Tuning a minibinder against a PDZ domain

The site's only tryptophan sits in a loop at the end of a strand, where PDZ domains typically receive a partner's C-terminus. The target is a PDZ domain-containing protein from Ovalentaria, and the binder is a 70-residue minibinder. All structures and binding outcomes here come from computed models of the complex, not from measurements.

Target sequence: MERRGRAGLQPAGAGEGGGWVLVEARLQGGAPWGFTVQGGLEHGQPLIISKVEEGGKADSVERPLLAGDEIIIINGVELSGYRQEAIALIKGSFKTLQLTVRRFLSTYFSCHLVKSGENSSFL

Starting binder: DKEDRKIISDQFSIFIAFLLNGMSVEDALEVLREGMSPKVYRKFVRMIRRMSPSQLNKKIEIFEKNQIRF

Structure prediction before any mutation:
């Protein structure tokens, strides 16, 4: 397949040409931050953003969090993948919370499907 | 094959997160295509297609129940 990256798409990581990007979200104002987390290495799973509250802090910044994002850095601390580590770092944040997440490029495009009115009750 | 199962398991978590947020099964599968080789993706799709709507809803309910809110 003869595919090259699109303009504005930047794979992160050492030389990896995958279909994902890193996104840094900077939240202000203190908890509640307006997102939920699921998974973690305690469960053999990636630690991911499971829901972003519409109109909440995580939704209202220049670069919002999206469901499906994998959390890799919190406040400059690269996670081992454990859920308890993430909880401690997030709860230890008072006025600001900085997250770096890994996002599939198709999730970026699906932002329009989830936020721009494709709102169906699953089931 | 062991690596395939790990990838499928990780992608399933993301897939369920998409469904929880109102994405259709078809749209969620399309988003996840680029995160898997064609071989692994075929296995993933086959697994999803074998699940009934009731089974998927149960997975979503369990996933939602075990979230942590911030």
């Amino acid at each position: 397949m003869e595919r090259r990256g699109r303009a504005g798409l930047q794979p992160a990581g050492a030389g990896e040409g995958g279909g994902w990007v890193l996104v840094e979200a900077r939240l202000q104002g203190g908890a509640p931050w307006g997102f939920t987390v699921q998974g973690g290495l305690e469960h053999g799973q990636p630690l991911i953003i499971s829901k972003v509250e519409e109109g909440g802090k995580a939704d209202s910044v220049e670069r919002p969090l999206l469901a499906g994002d994998e959390i890799i850095i919190i406040n400059g601390v690269e996670l081992s993948g454990y859920r308890q580590e993430a909880i401690a770092l997030i709860k230890g944040s008072f006025k600001t919370l900085q997250l770096t997440v890994r996002r599939f490029l198709s999730t970026y495009f699906s932002c329009h499907l989830v936020k721009s009115g494709e709102n169906s009750s699953f089931l | 094959d062991k690596e395939d199962r790990k990838i499928i398991s990780d992608q399933f978590s993301i897939f369920i997160a998409f469904l929880l947020n109102g994405m259709s099964v078809e749209d969620a599968l399309e988003v996840l295509r680029e995160g898997m080789s064609p071989k692994v993706y075929r296995k993933f799709v086959r697994m999803i297609r074998r699940m009934s709507p009731s089974q998927l809803n149960k997975k979503i309910e369990i996933f939602e129940k075990n979230q942590i809110r911030f």

The binder ends in a short strand, I68 to F70, that pairs with the target's strand around F35 to V37. Its first helix lies across target P46, I48, S50 and G68, and its second sits by target F104 and S106. Substitutions always refer to the binder. Each mutant is made from, and compared with, the best design so far, which I call the baseline.

If A17V is applied to the binder, predicted binding goes up. The alanine, in the first helix, only grazes target I48, I49, S50 and G68, whereas valine rests against I48, S50 and A67. Its extra methyl groups probably fill spare room, outweighing the contacts that binder F63 loses, including a backbone hydrogen bond to target Q38. A17V joins the baseline.

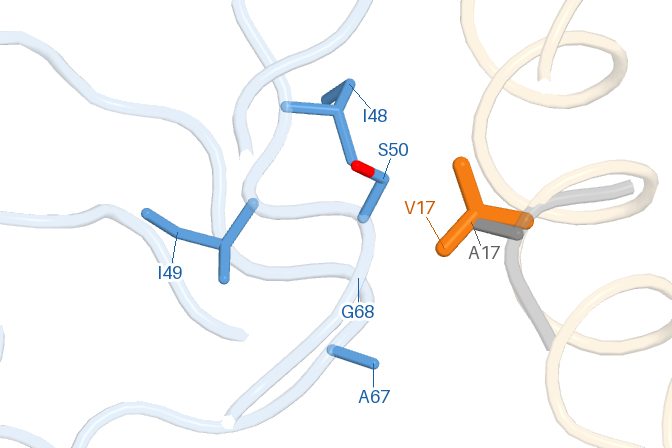
A17V, with the old side chain gray, the new one orange, and target I48, I49, S50, A67 and G68 blue. The close-ups each come from a single predicted structure, whose polar contacts are dashed; only those that persist from model to model count as bonds in the text.

For R69H, the prediction amounts to a neutral change. Arginine in the terminal strand touches target T36 and forms a salt bridge with target E53. Histidine keeps only the T36 contact, which suggests the salt bridge adds little. The baseline keeps R69.

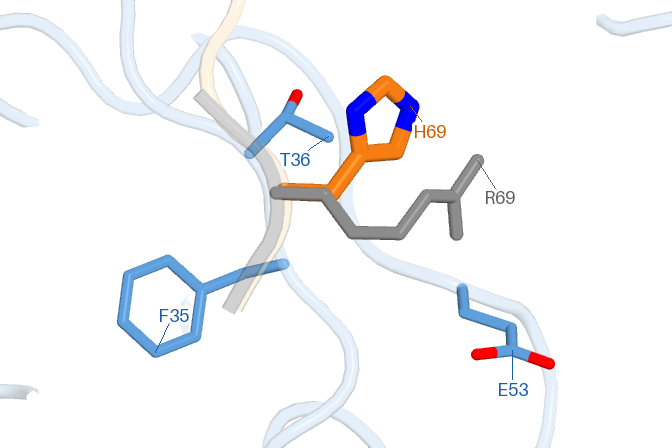
R69H beside target F35, T36 and E53.

The I68S mutant, set against the baseline, is a weaker binder in the model. Serine preserves the backbone pairing with target V37 and hydrogen-bonds to target R83, but gives up isoleucine's packing against R83 and I87. A polar contact apparently cannot replace nonpolar bulk against this target helix, so I68 stays.

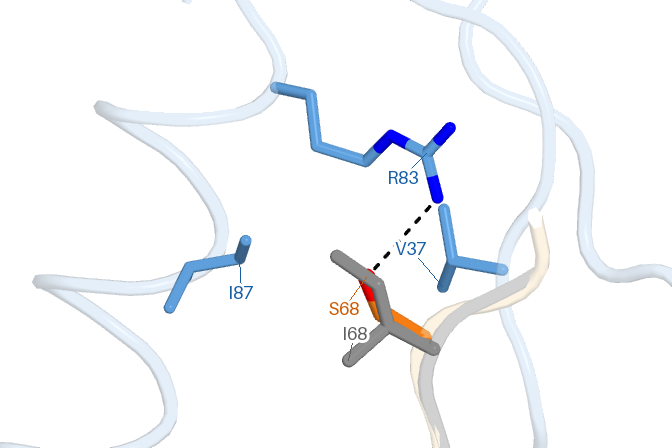
I68S with target V37, R83 and I87.

With F70I, predicted binding holds steady. Both terminal residues make backbone hydrogen bonds to target W33, G34 and F35, and both side chains nestle against F35, V37 and I90. Isoleucine trades contact with target I87 and K91 for W33. The pocket seems to accept either hydrophobic shape, and F70 is retained.

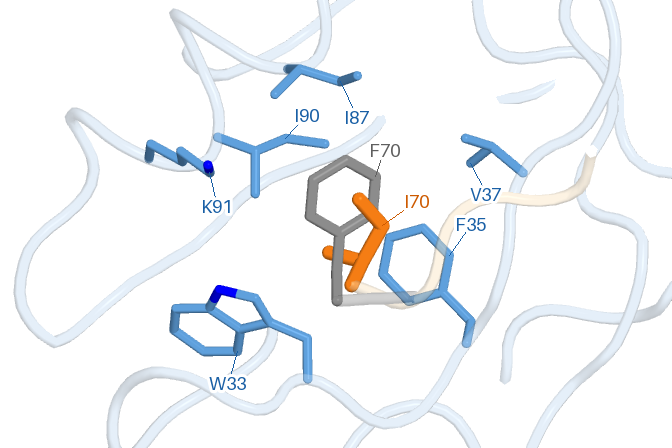
F70I among target W33, F35, V37, I87, I90 and K91.

Between the baseline and N21E, the better predicted binder is the baseline, by a wide margin. Asparagine in the first helix hydrogen-bonds to the backbone of target S50, while glutamate simply leans on target A67. The pose shifts, and binder L20 leaves target K51. A plausible cause is that glutamate is longer, charged and unable to donate a hydrogen bond as the amide can.

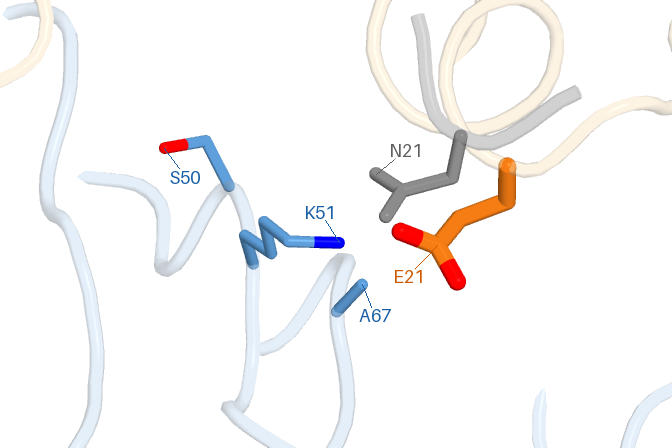
N21E near target S50, K51 and A67.

If F18L goes into the binder, binding is expected to drop. The phenylalanine ring extends from the first helix to target T107, but leucine loses that contact and only brushes target A67. Hydrophobicity without the ring's reach appears insufficient, so F18 remains.

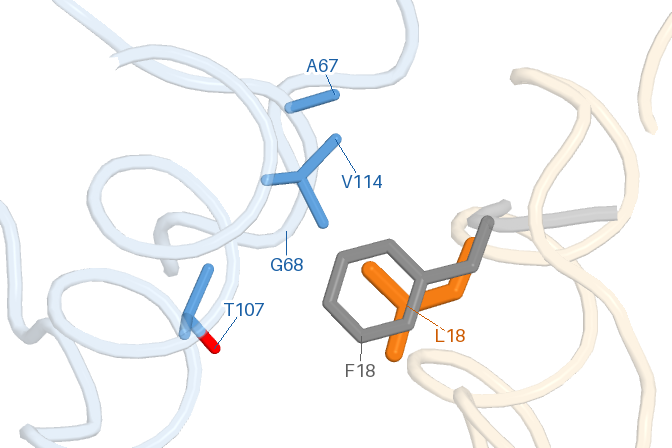
F18L with target A67, G68, T107 and V114.

The computed verdict on F63Y is no real change. In the fourth helix, phenylalanine touches target Q38 and Q45, and tyrosine keeps just Q38. The added hydroxyl finds no steady hydrogen-bond partner, which may be why it brings no gain. The baseline is unchanged.

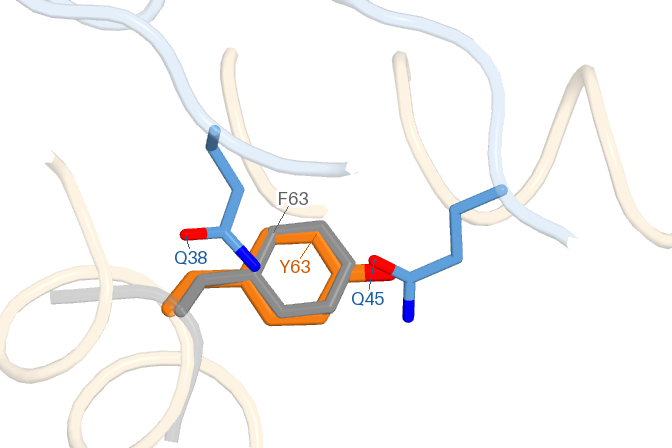
F63Y next to target Q38 and Q45.

Compared with the baseline, F18D is predicted to bind more weakly. Aspartate loses the ring's contact with target T107 and finds no lasting replacement. The binder shifts, gaining some contacts elsewhere but separating its V17 from target A67 and its Q11 from target F104. As with leucine, the missing ring is the likely problem, and the substitution is dropped.

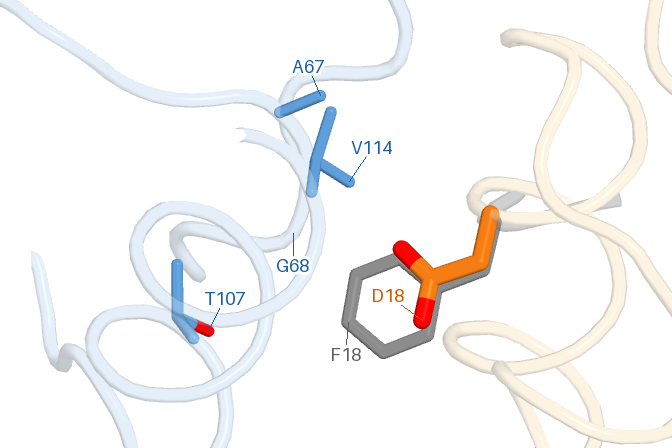
F18D with target A67, G68, T107 and V114.

With V31Y, modelled binding stays level with the baseline. Valine in the second helix contacts target S106 and T107, and its backbone hydrogen-bonds to S106. Tyrosine retains only the packing against S106, while the pose moves and binder E34 gains hydrogen bonds to target T107. These changes may cancel out, and V31 stays.

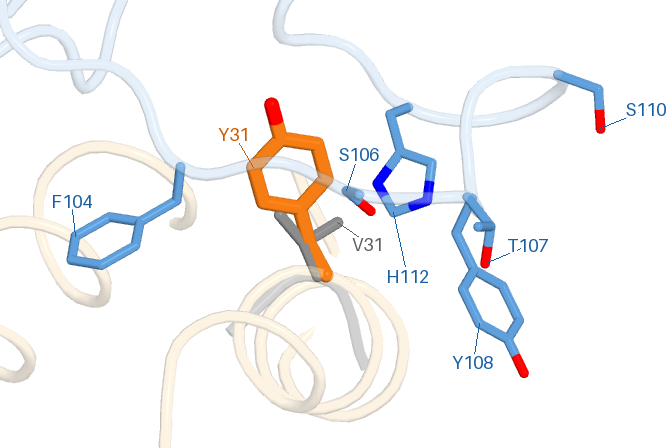
V31Y alongside target F104, S106, T107 and Y108.

Of the baseline and Q11K, neither is predicted to bind better. Glutamine and lysine both lie against target F104 from the first helix, presumably using their methylene groups, so the different tip matters little. Q11 is kept.

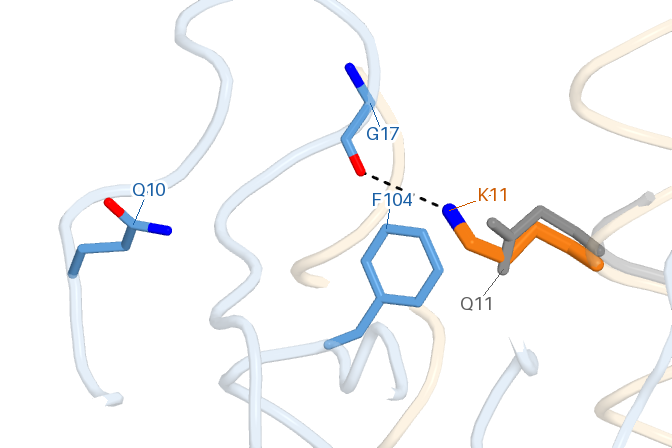
Q11K near target Q10, G17 and F104.

If K6R is introduced, predicted binding stays flat. Neither side chain makes a persistent contact with the target from this spot early in the first helix, and the charge is conserved. The substitution is not carried forward.

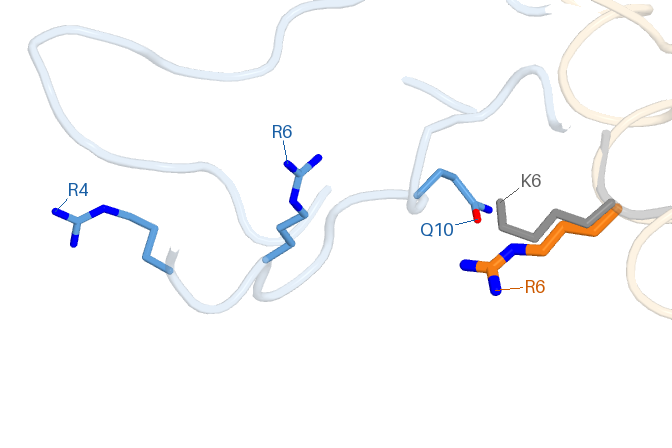
K6R with target R4, R6 and Q10.

L32A comes out as a neutral change in the prediction. This second-helix leucine has no stable hold on the target in the current baseline, and neither does alanine, so there is probably little to lose. Binder E34 picks up contacts with target G19 and S106 without evident benefit, and L32 remains.

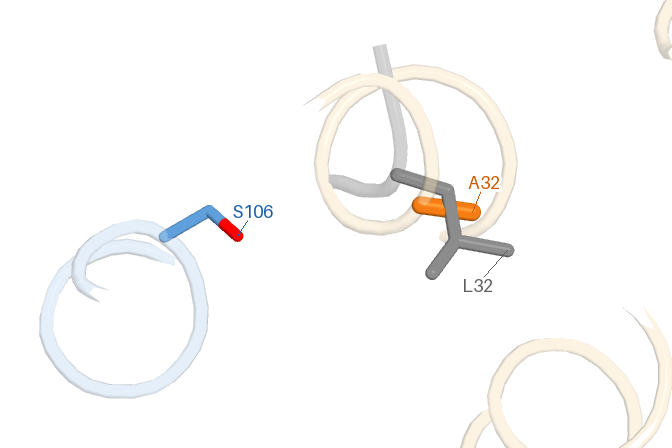
L32A beside target S106.

The F70D mutant, set against the baseline, is a far weaker predicted binder. Aspartate still hydrogen-bonds to the backbone of target W33, G34 and F35, but the ring's contacts with V37, I87, I90 and K91 disappear. Since isoleucine is tolerated here, the likely cost is leaving a hydrophobic pocket underfilled and bringing a charge into it. F70 stays.

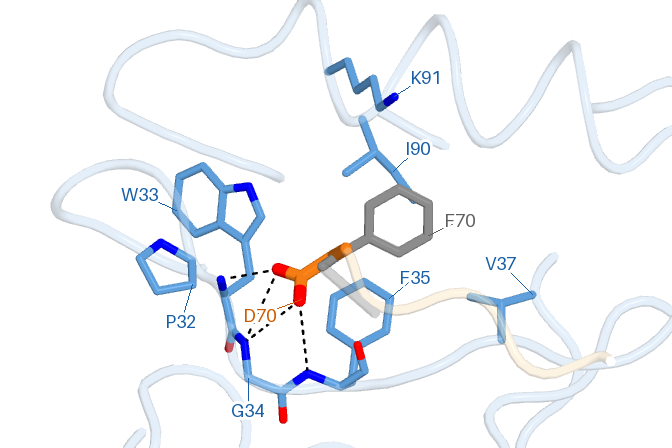
F70D among target W33, G34, F35, V37, I90 and K91.

With F63W, computed binding deteriorates relative to the baseline. Tryptophan touches target Q38 and Q45 just as phenylalanine does, so the contacts do not explain the loss. The larger ring system may fit less comfortably than phenylalanine or tyrosine, and it is not adopted.

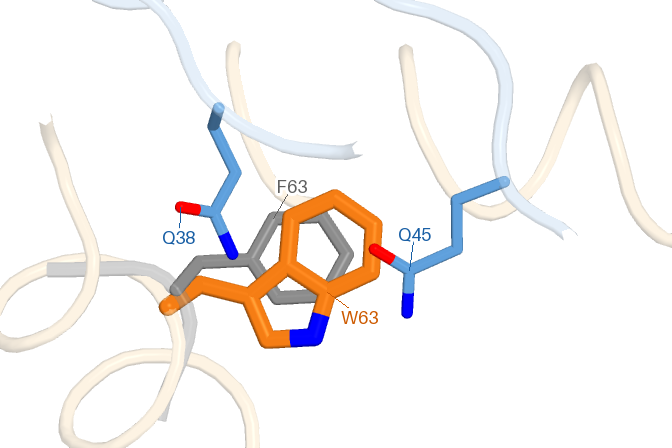
F63W next to target Q38 and Q45.

Between the baseline and I14F, the better predicted binder is the mutant. Isoleucine in the first helix meets target I48 and F104. Phenylalanine keeps both and also reaches target P46, G68 and E70, as the pose shifts and binder V31 loses touch with target T107. The broad ring seems to cover a patch that isoleucine only partly fills. I14F joins A17V in the baseline.

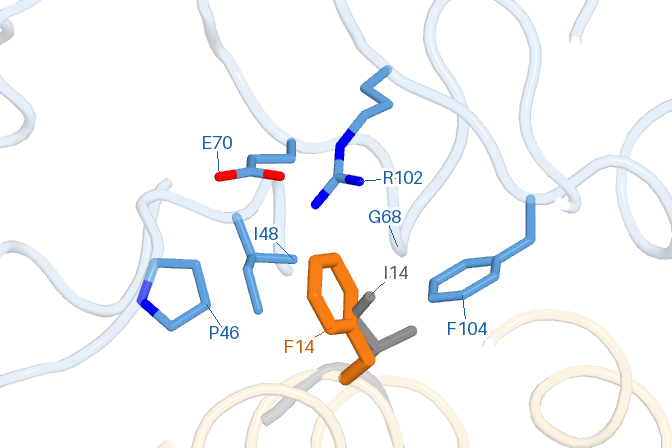
I14F among target P46, I48, G68, E70, R102 and F104.

If R69Y is applied to this baseline, binding is expected to stay about the same. Tyrosine keeps the contact with target T36, adds target P32, and replaces the salt bridge to E53 with a hydrogen bond. Binder E34 also gains a backbone hydrogen bond to target G18. The exchange looks roughly even, and R69 is retained.

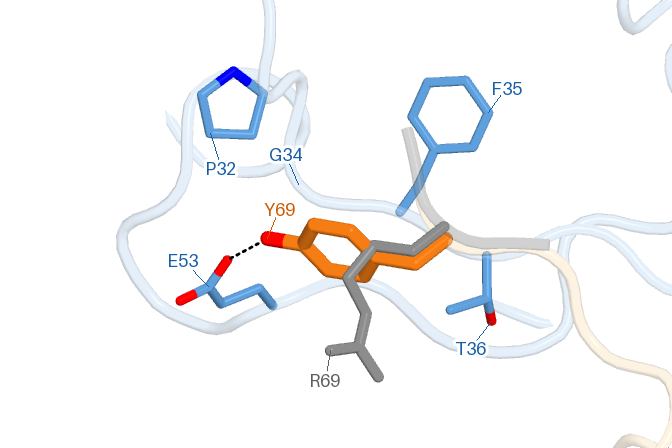
R69Y with target P32, T36 and E53.

For R69H, now with F14 present, the prediction is again neutral. Histidine stays against target T36 and loses the salt bridge to target E53, further suggesting that the charge pair is dispensable. The baseline does not change.

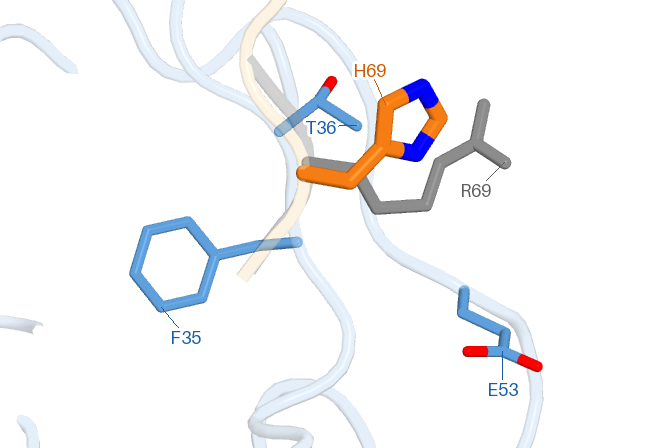
R69H near target F35, T36 and E53.

The best design overall carries A17V and I14F. It is predicted to bind far better than the starting binder, and its interface is modelled with confidence.

Final binder: DKEDRKIISDQFSFFIVFLLNGMSVEDALEVLREGMSPKVYRKFVRMIRRMSPSQLNKKIEIFEKNQIRF

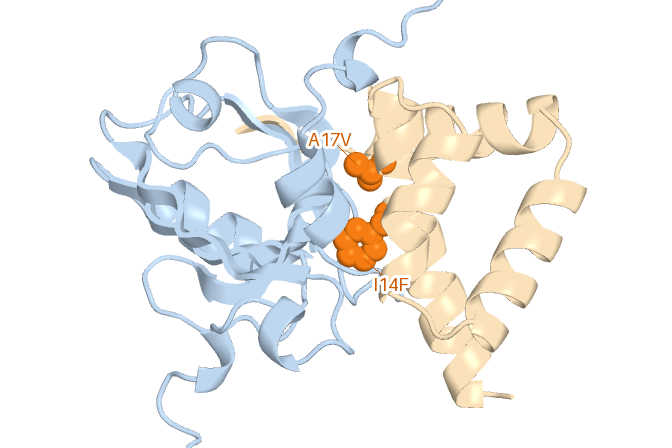
The final complex, with the target pale blue, the binder pale orange, and the I14F and A17V side chains as orange spheres.

For this target, the predictions favor a C-terminal strand that pairs with the target's backbone and presents hydrophobic side chains at binder positions 68 and 70. Isoleucine suits 68, against target R83 and I87, and either phenylalanine or isoleucine suits the pocket at 70. Position 69 is permissive, with arginine, histidine and tyrosine faring alike.

The predicted gains come from fuller packing of the first helix around target I48, with phenylalanine at binder position 14 and valine at 17. That helix also does best with phenylalanine kept at 18 and asparagine at 21, bonded to the backbone of target S50. The substitutions tried at binder positions 6, 11, 31 and 32 make little difference, and 63 accepts phenylalanine or tyrosine. The models disfavor aspartate at 70 and glutamate at 21 most strongly, and they also argue against serine at 68, leucine or aspartate at 18, and tryptophan at 63.